# Swapping side chains on a minibinder for a DUF6699 protein

The surface covered by this binder is largely made of loops, with nonpolar and aromatic side chains lying among charged ones and exposed backbone. It belongs to a DUF6699 domain-containing protein from the Strophariaceae. All structures and outcomes here are computed, and real binding may differ.

Target: MPPDIAQAHLVLSWPLVEYALRKRDSYPLITFDAGFDPRDRKYPVKAKRGYHSTALTREEMDIPVVYSTIIPEMVIVNQKLHLWPIHLKNPNAWHTLRIIDVFRAIYDTYAQPLTPQELSHFGEDYIRRCQPAFAQRCQDSPQFTHIEERRGLLRIDLLRGRRIFKGLVPIPGRPLQWELLFDDGH

Starting binder, a 65-residue helical miniprotein: SDEEKYYRIIKLAAEVQFLAADKEADQGSKPPLLYYEIITYIIANYTIDETIEKLEAIIEYLESL

Modelled complex:
């Protein structure tokens, strides 16, 4: 099967695949809380292995994002966070994008403070409803809580605490683009 | 359709990896990237239909352990 950039021929590597729930399993197979840096030892990306979840190894994190081919770029979009598409480009032709690049890009893109224009766009009532998630994220931060609080609301706080990675799905008709899902179904 | 078959390949390849991880945890063995390399080879060298069949066979094997 020759390499092809058409999305129908790109097989996502296993840590990125959206998983259907089994009848008795309601836990995610990959645990990544996008509120926290996946490079931090406190919040590593974990995979379910038997009855336990353990951190992805360095070797697993270094797996290319798709099997058997090299892609120079990805675009990842989320419906609720649609204002901020995630653009990954591999500037080195000898390398492909890797699993760690995706998890890092998700965190980095959404770990940016909301601007006053963005706050106005979402509205006072919705922003007020995001405050509990903001407070909990700050309390759970590897940084001191007050340091994290001084950054203000981040883009990720708009998910109101439902920020566990559920996987990427292809977007029909849009090569090299995927929809990012979180455990809130968006 | 070929699109539906590619979606199935994506799901089957992930299932192989998670099932292998389940069996590794049960038996205490640690094959590092064996199934990733096998899947990479299959995808690169076989047709869509053959890839589905081979991934399904690997799943049956893993379930038998």
């Amino acid at each position: 099967m020759p390499p092809d950039i058409a999305q129908a021929h790109l097989v996502l590597s296993w840590p990125l695949v959206e998983y259907a729930l089994r009848k008795r399993d309601s836990y995610p197979l990959i645990t990544f809380d996008a509120g926290f840096d996946p490079r931090d030892r406190k919040y590593p990306v974990k995979a379910k292995r038997g009855y336990h979840s353990t951190a992805l190894t360095r070797e697993e994190m270094d797996i290319p994002v798709v099997y058997s081919t090299i892609i120079p770029e990805m675009v990842i979009v989320n419906q609720k966070l649609h204002l901020w598409p995630i653009h990954l480009k591999n500037p080195n032709a000898w390398h492909t994008l890797r699993i760690i690049d995706v998890f890092r890009a998700i965190y980095d893109t959404y770990a940016q403070p909301l601007t006053p224009q963005e706050l106005s766009h979402f509205g006072e009532d919705y922003i007020r409803r995001c405050q509990p998630a903001f407070a909990q994220r700050c309390q759970d931060s590897p940084q001191f809580t007050h340091i994290e609080e001084r950054r203000g609301l981040l883009r990720i706080d708009l998910l109101r605490g439902r920020r566990i990675f559920k996987g990427l799905v292809p977007i029909p008709g849009r090569p090299l683009q995927w929809e990012l899902l979180f455990d809130d179904g968006h | 359709s070929d699109e539906e078959k590619y979606y199935r390949i994506i799901k089957l390849a992930a299932e192989v990896q998670f099932l292998a991880a389940d069996k590794e945890a049960d038996q205490g063995s640690k094959p590092p990237l064996l199934y990733y390399e096998i899947i990479t080879y299959i995808i690169a060298n076989y047709t869509i239909d053959e890839t589905i069949e081979k991934l399904e066979a690997i799943i049956e094997y893993l379930e038998s352990l």

At the start, the binder's first helix ran past target V11, W14 and V17, while its second lay against target I63 and Y67. Each mutant was built on the best design so far, called the template, and compared with it.

## 1. Q17L

Q17L was predicted to be severely damaging. Binder Q17 had rested against target W14, and with leucine the binder had no reliable placement. Leucine is similar in size but has no amide, so the site may need a polar tip.

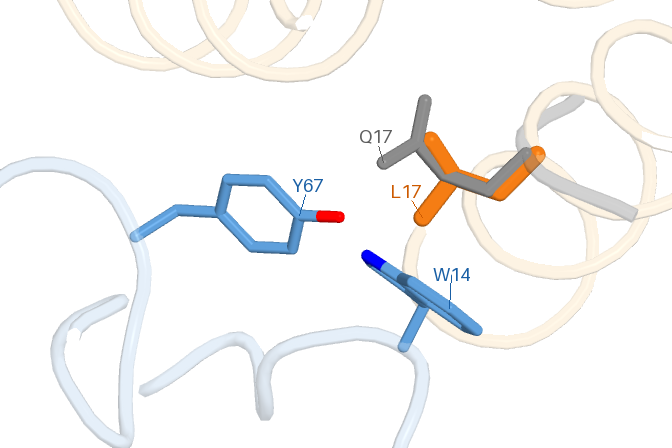
Q17L beside target W14 and Y67, with the old side chain gray, the new one orange and target residues blue. Only one of the repeated predictions is pictured each time, with dashes for its possible hydrogen bonds; a bond that most other predictions lack is treated as absent in the text.

## 2. K11A/D22E

With K11A/D22E, the modelled interaction got much weaker. Binder K11 had formed a salt bridge and a backbone hydrogen bond with target E18, whereas alanine simply touched target L21. Binder D22 had hydrogen-bonded to the backbone of target G50, which the longer glutamate only grazed. The whole binder also shifted, and neither swap can be blamed alone.

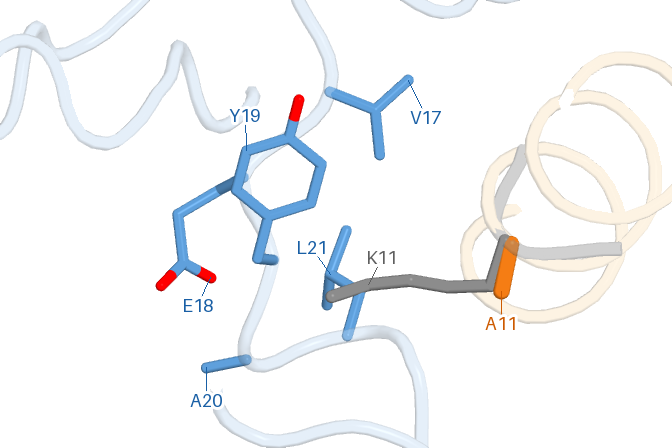
K11A with target V17, E18 and L21.

## 3. D22Y/Y36F

D22Y/Y36F was expected to reduce affinity. Tyrosine at binder position 22 leaned on target G50 without the aspartate's hydrogen bond. Phenylalanine at 36 kept the contacts with target I63 and Y67 and added P64. Both mutants that replaced D22 lost its bond, which suggests that it matters, though each carried a second swap.

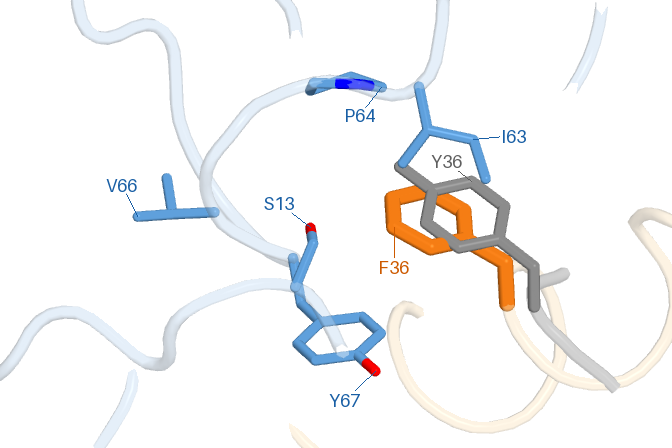
Y36F with target I63, P64 and Y67.

## 4. P32V

P32V was predicted to stabilize the complex, and the mutant became the template. The proline, in the binder's second helix, had made no lasting contact, but valine settled against target W14. Binder Q17 gained a hydrogen bond to target Y67 and binder S29 reached target T57, although binder F18 left target W14. A branched nonpolar side chain plausibly complements the tryptophan's flat ring.

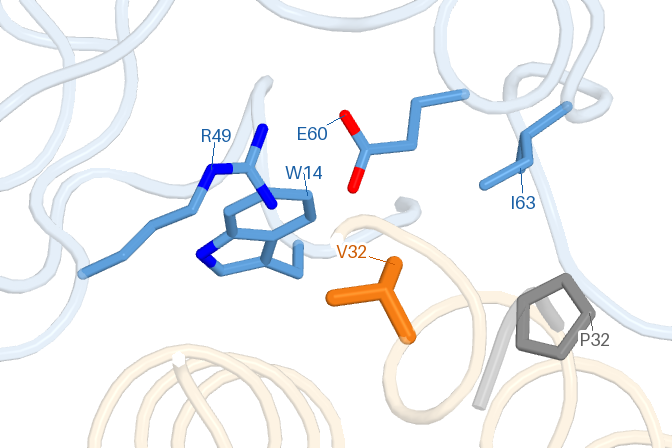
P32V with target W14, R49, E60 and I63.

## 5. F18Y/I48M

F18Y/I48M made the modelled interaction stronger, and both swaps joined the template. Binder F18 had touched target L29, and tyrosine covered target L21 as well. In the third helix, methionine brushed target H9, where isoleucine had made no consistent contact. Binder T40 also gained a hydrogen bond to the backbone of target Y67. Wider coverage may explain the gain, but the credit cannot be divided.

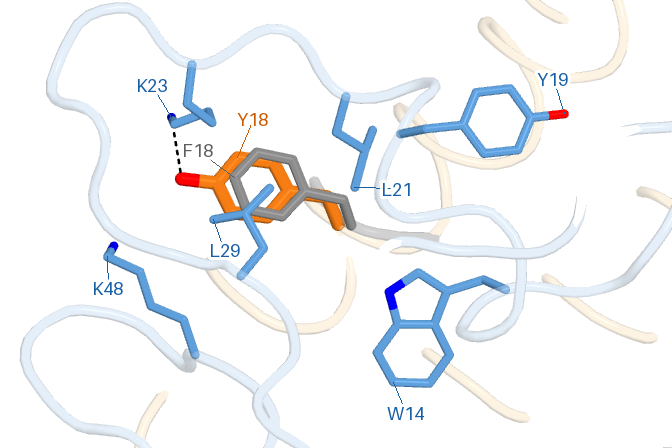
F18Y with target W14, L21 and L29.

## 6. L33N

L33N was predicted to destabilize the complex sharply. Leucine, on the binder's second helix, had nestled against target E59 and I63, and asparagine held neither. Binder S29 lost its contacts with target T57 and E60 too. A short polar side chain is probably a poor partner for that isoleucine.

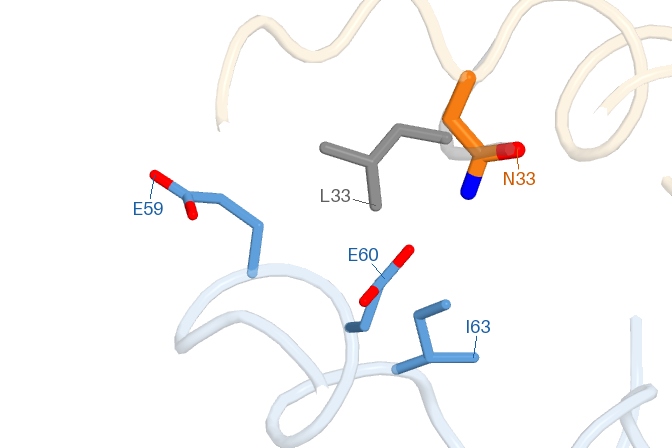
L33N with target E59, E60 and I63.

## 7. A13Y

A13Y was expected to reduce affinity greatly. The methyl group of binder A13 had sat against target Y67, and the mutant had no dependable docked structure. There was probably no room for a second ring where the first helix passes so close.

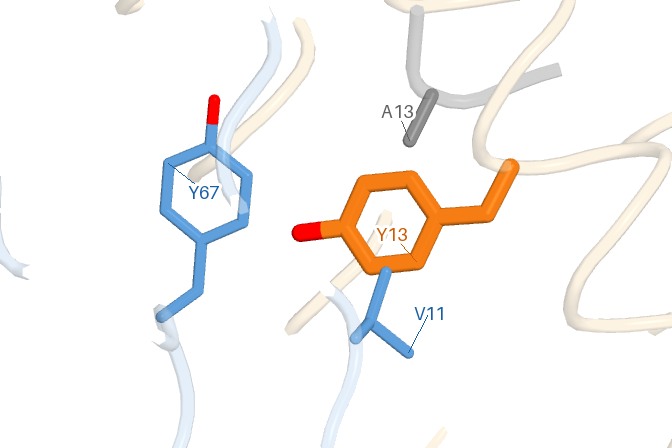
A13Y with target V11 and Y67.

## 8. K11H

K11H was predicted to be tolerated, with no clear change, so the template stayed. By now binder K11 had lost its salt bridge and only skimmed target A20 and R22. Histidine touched target L21 instead, apparently a contact of little value.

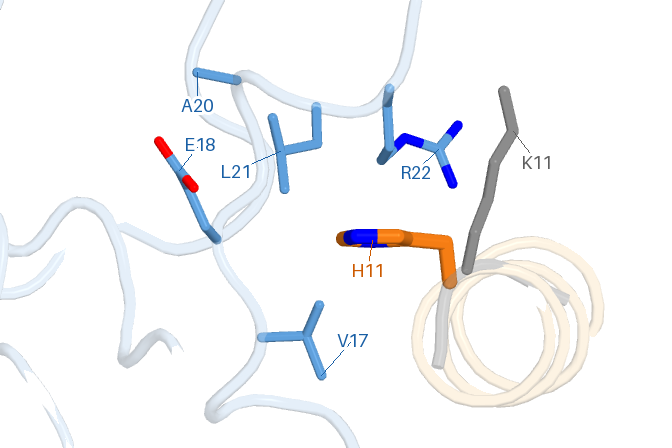
K11H with target A20, L21 and R22.

## 9. Y18S

Y18S left the modelled interaction far weaker. Binder Y18 had spanned target L21 and L29, and with serine no convincing arrangement emerged. Since phenylalanine and tyrosine had both been accommodated, the likely requirement is a large ring to cover the leucines, which a hydroxyl alone cannot replace.

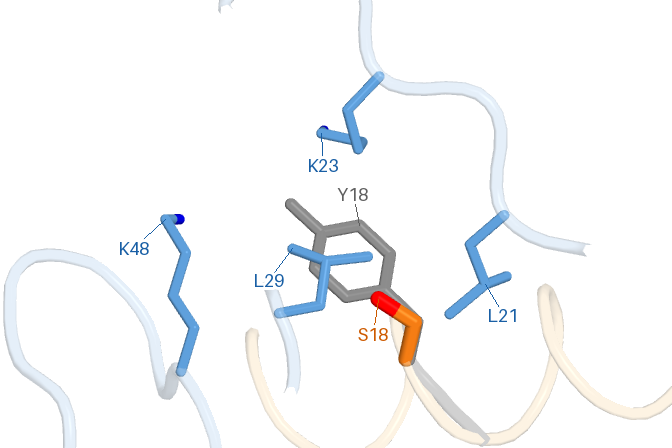
Y18S with target L21, K23 and L29.

## 10. A21E

A21E was predicted to be highly damaging. Binder A21, late in the first helix, had only grazed target R49. Glutamate might seem a natural partner for arginine, yet the binder's position became uncertain. The old contact does not explain this, though crowding or burial of the charge is possible.

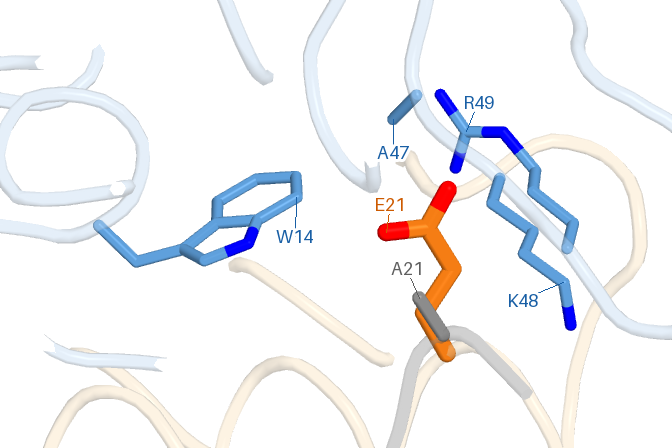
A21E with target W14, K48 and R49.

## 11. Y36I

Y36I was predicted to destabilize the complex severely. Binder Y36 had lain against target I63, P64 and Y67 and hydrogen-bonded to the backbone of target V66. With isoleucine, no trustworthy complex formed. Phenylalanine had earlier kept the packing here, so the ring's reach probably matters, beyond any role of the hydroxyl.

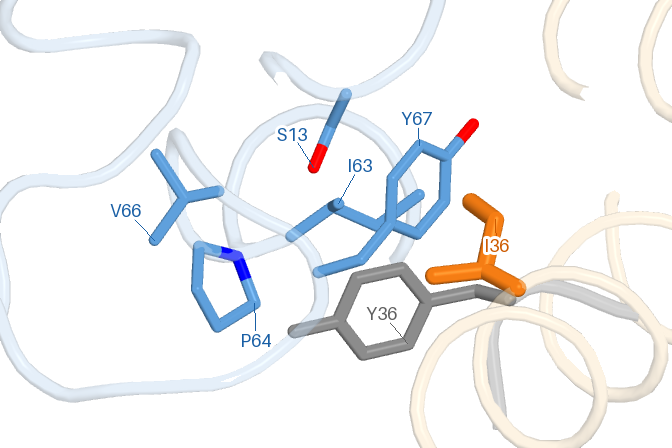
Y36I with target I63, P64, V66 and Y67.

## 12. L33F/T40V

For L33F/T40V, the expected affinity fell steeply. Phenylalanine at binder position 33 lost the leucine's contacts with target E59 and I63, as asparagine had, suggesting that shape counts as well as hydrophobicity. Valine at 40 touched target Y67 and S68 but lacked threonine's hydroxyl, and the hydrogen bond to the target backbone disappeared. Either loss could be responsible.

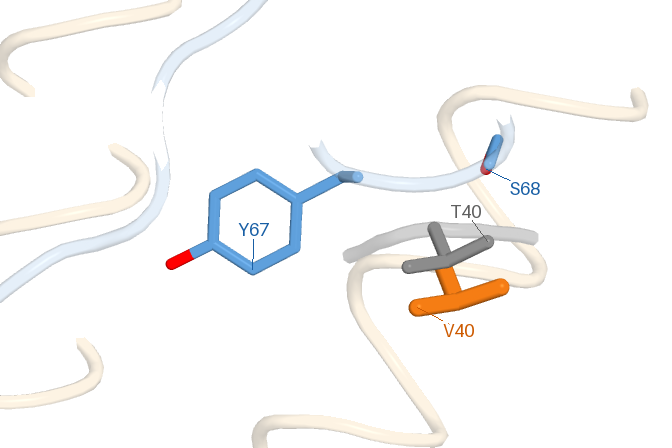
T40V with target Y67 and S68.

## 13. K11R

K11R left the modelled interaction about the same and was not kept. Lysine had been at the fringe of target A20 and R22, and arginine made only glancing contact with target L21. The swap preserved both the positive charge and the marginal role.

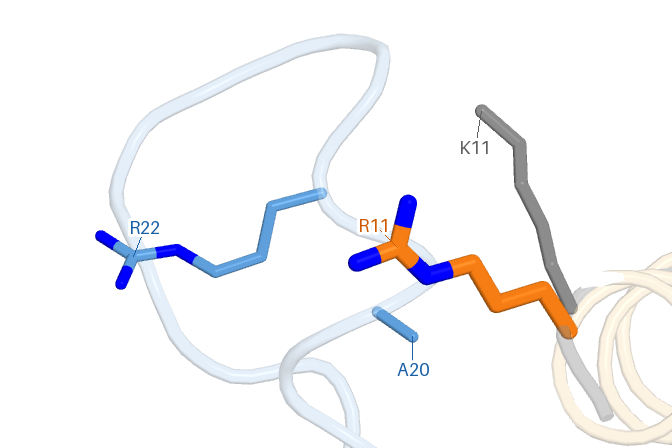
K11R with target A20 and R22.

## 14. D2S

D2S was predicted to be neutral, and the template was retained. Aspartate, at the start of the binder's first helix, had no regular partner, and serine just brushed target H9. This end seems too peripheral for the lost charge to matter.

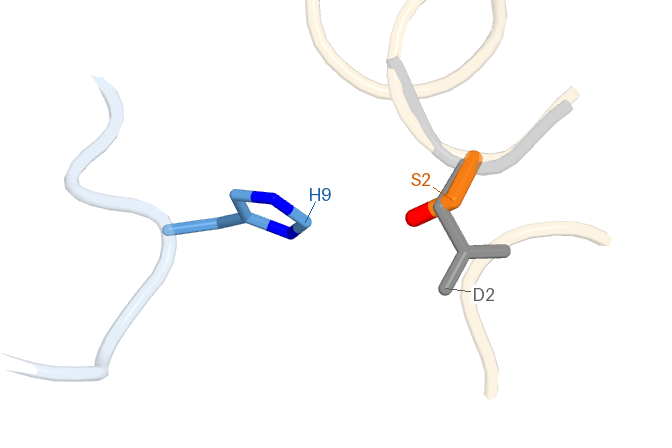
D2S with target H9.

## 15. I9W

With I9W, the modelled interaction got weaker. Binder I9 had packed against target V11, and tryptophan reached both V11 and H9. However, binder Y6 lost target V11, and binder T40 lost its hold on target Y67, hydrogen bond included. The bulky ring may have won its extra contact by unsettling others.

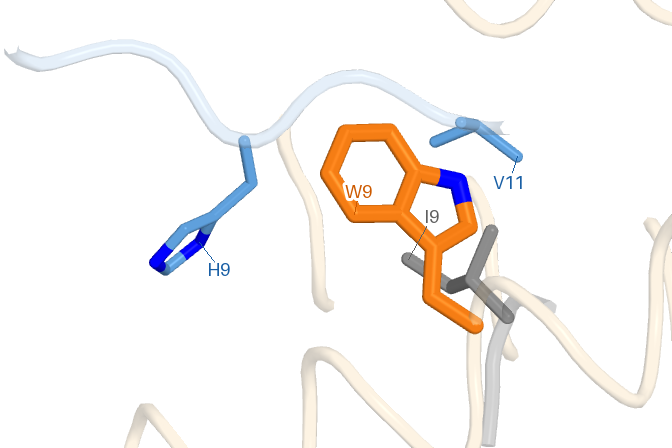
I9W with target H9 and V11.

## 16. K11E

K11E was predicted to be advantageous and entered the template. Lysine had skirted target A20 and R22, while glutamate only grazed A20. The new contacts arose elsewhere: binder E15 and Q17 hydrogen-bonded to the backbone of target R22 and W14, respectively, and binder I9 met target I5. As histidine and arginine had made no clear difference, negative charge may suit the neighborhood of target R22, even without a direct salt bridge.

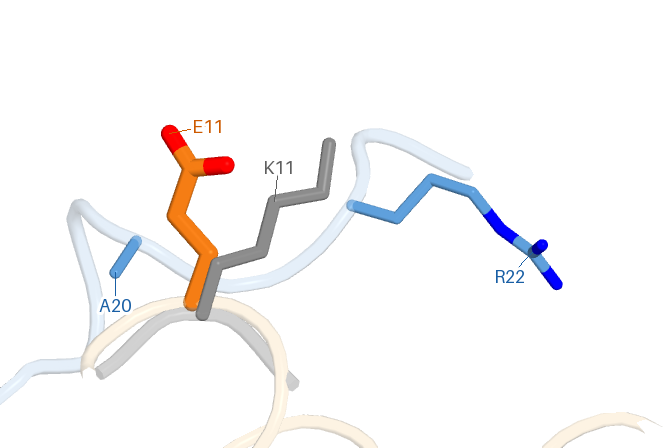
K11E with target A20 and R22.

## 17. Y6W

Y6W was expected to reduce affinity drastically. Binder Y6 had fitted among target H9, L10, V11 and P170, with a hydrogen bond to the L10 backbone. The tryptophan mutant could not be placed with confidence. Its wider ring probably cannot reproduce both the fit and the bond.

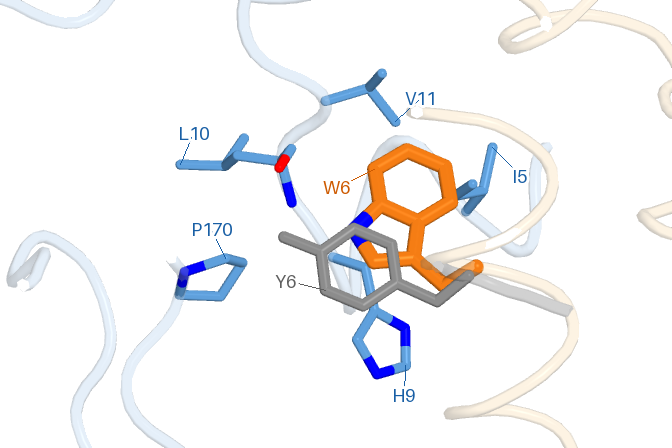
Y6W with target H9, L10, V11 and P170.

## 18. A14K

A14K was predicted to destabilize the complex greatly. Binder A14 had been tucked against target W14 and L21, and lysine left the binder without a well-defined position. A long, charged side chain likely suits neither the space nor the nonpolar surroundings.

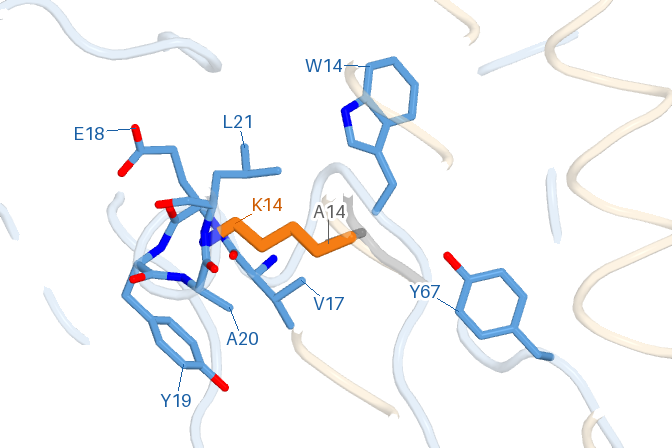
A14K with target W14, V17 and L21.

## What this target wants from a binder

The best design carried K11E/F18Y/P32V/I48M. It had a confidently modelled interface and was predicted to be far better than the start.

Final binder: SDEEKYYRIIELAAEVQYLAADKEADQGSKPVLLYYEIITYIIANYTMDETIEKLEAIIEYLESL

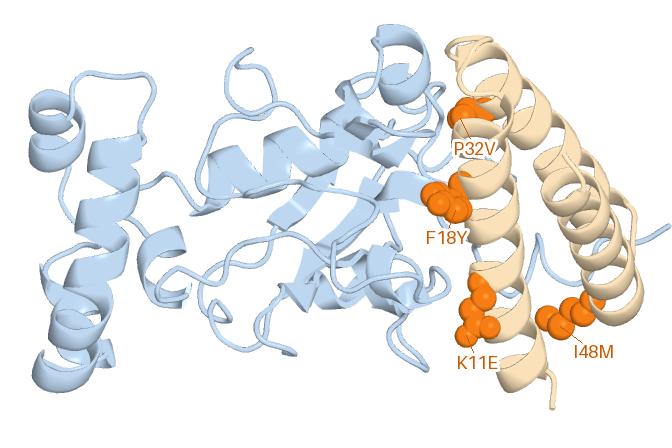
The final complex, with the target pale blue, the binder pale orange and side chains that differ from the start as orange spheres.

The predictions favor a close fit around target W14 and Y67. On the binder, that means small residues at 13 and 14, a hydrogen-bonding glutamine at 17 and a compact nonpolar valine at 32. They also favor rings at binder positions 6, 18 and 36, each filled here by tyrosine, facing target L10 and V11, L21 and L29, and I63 and Y67, respectively. Moderately sized aliphatic residues suit binder position 9, against target V11, and 33, against target I63.

Around these, the models favor acidic residues near target R22 and R24: binder E11 helped, while E15 and E63 formed salt bridges in the final complex. Binder D22 and T40 hydrogen-bonded to the target backbone and seem worth keeping, as does M48 against target I5, although none was tested alone.

The swaps to avoid, on these predictions, are those that put bulk or charge in place of binder A13, A14 or A21, remove the ring at 18 or 36, introduce tryptophan at 6 or 9, make 17 nonpolar or make 33 polar.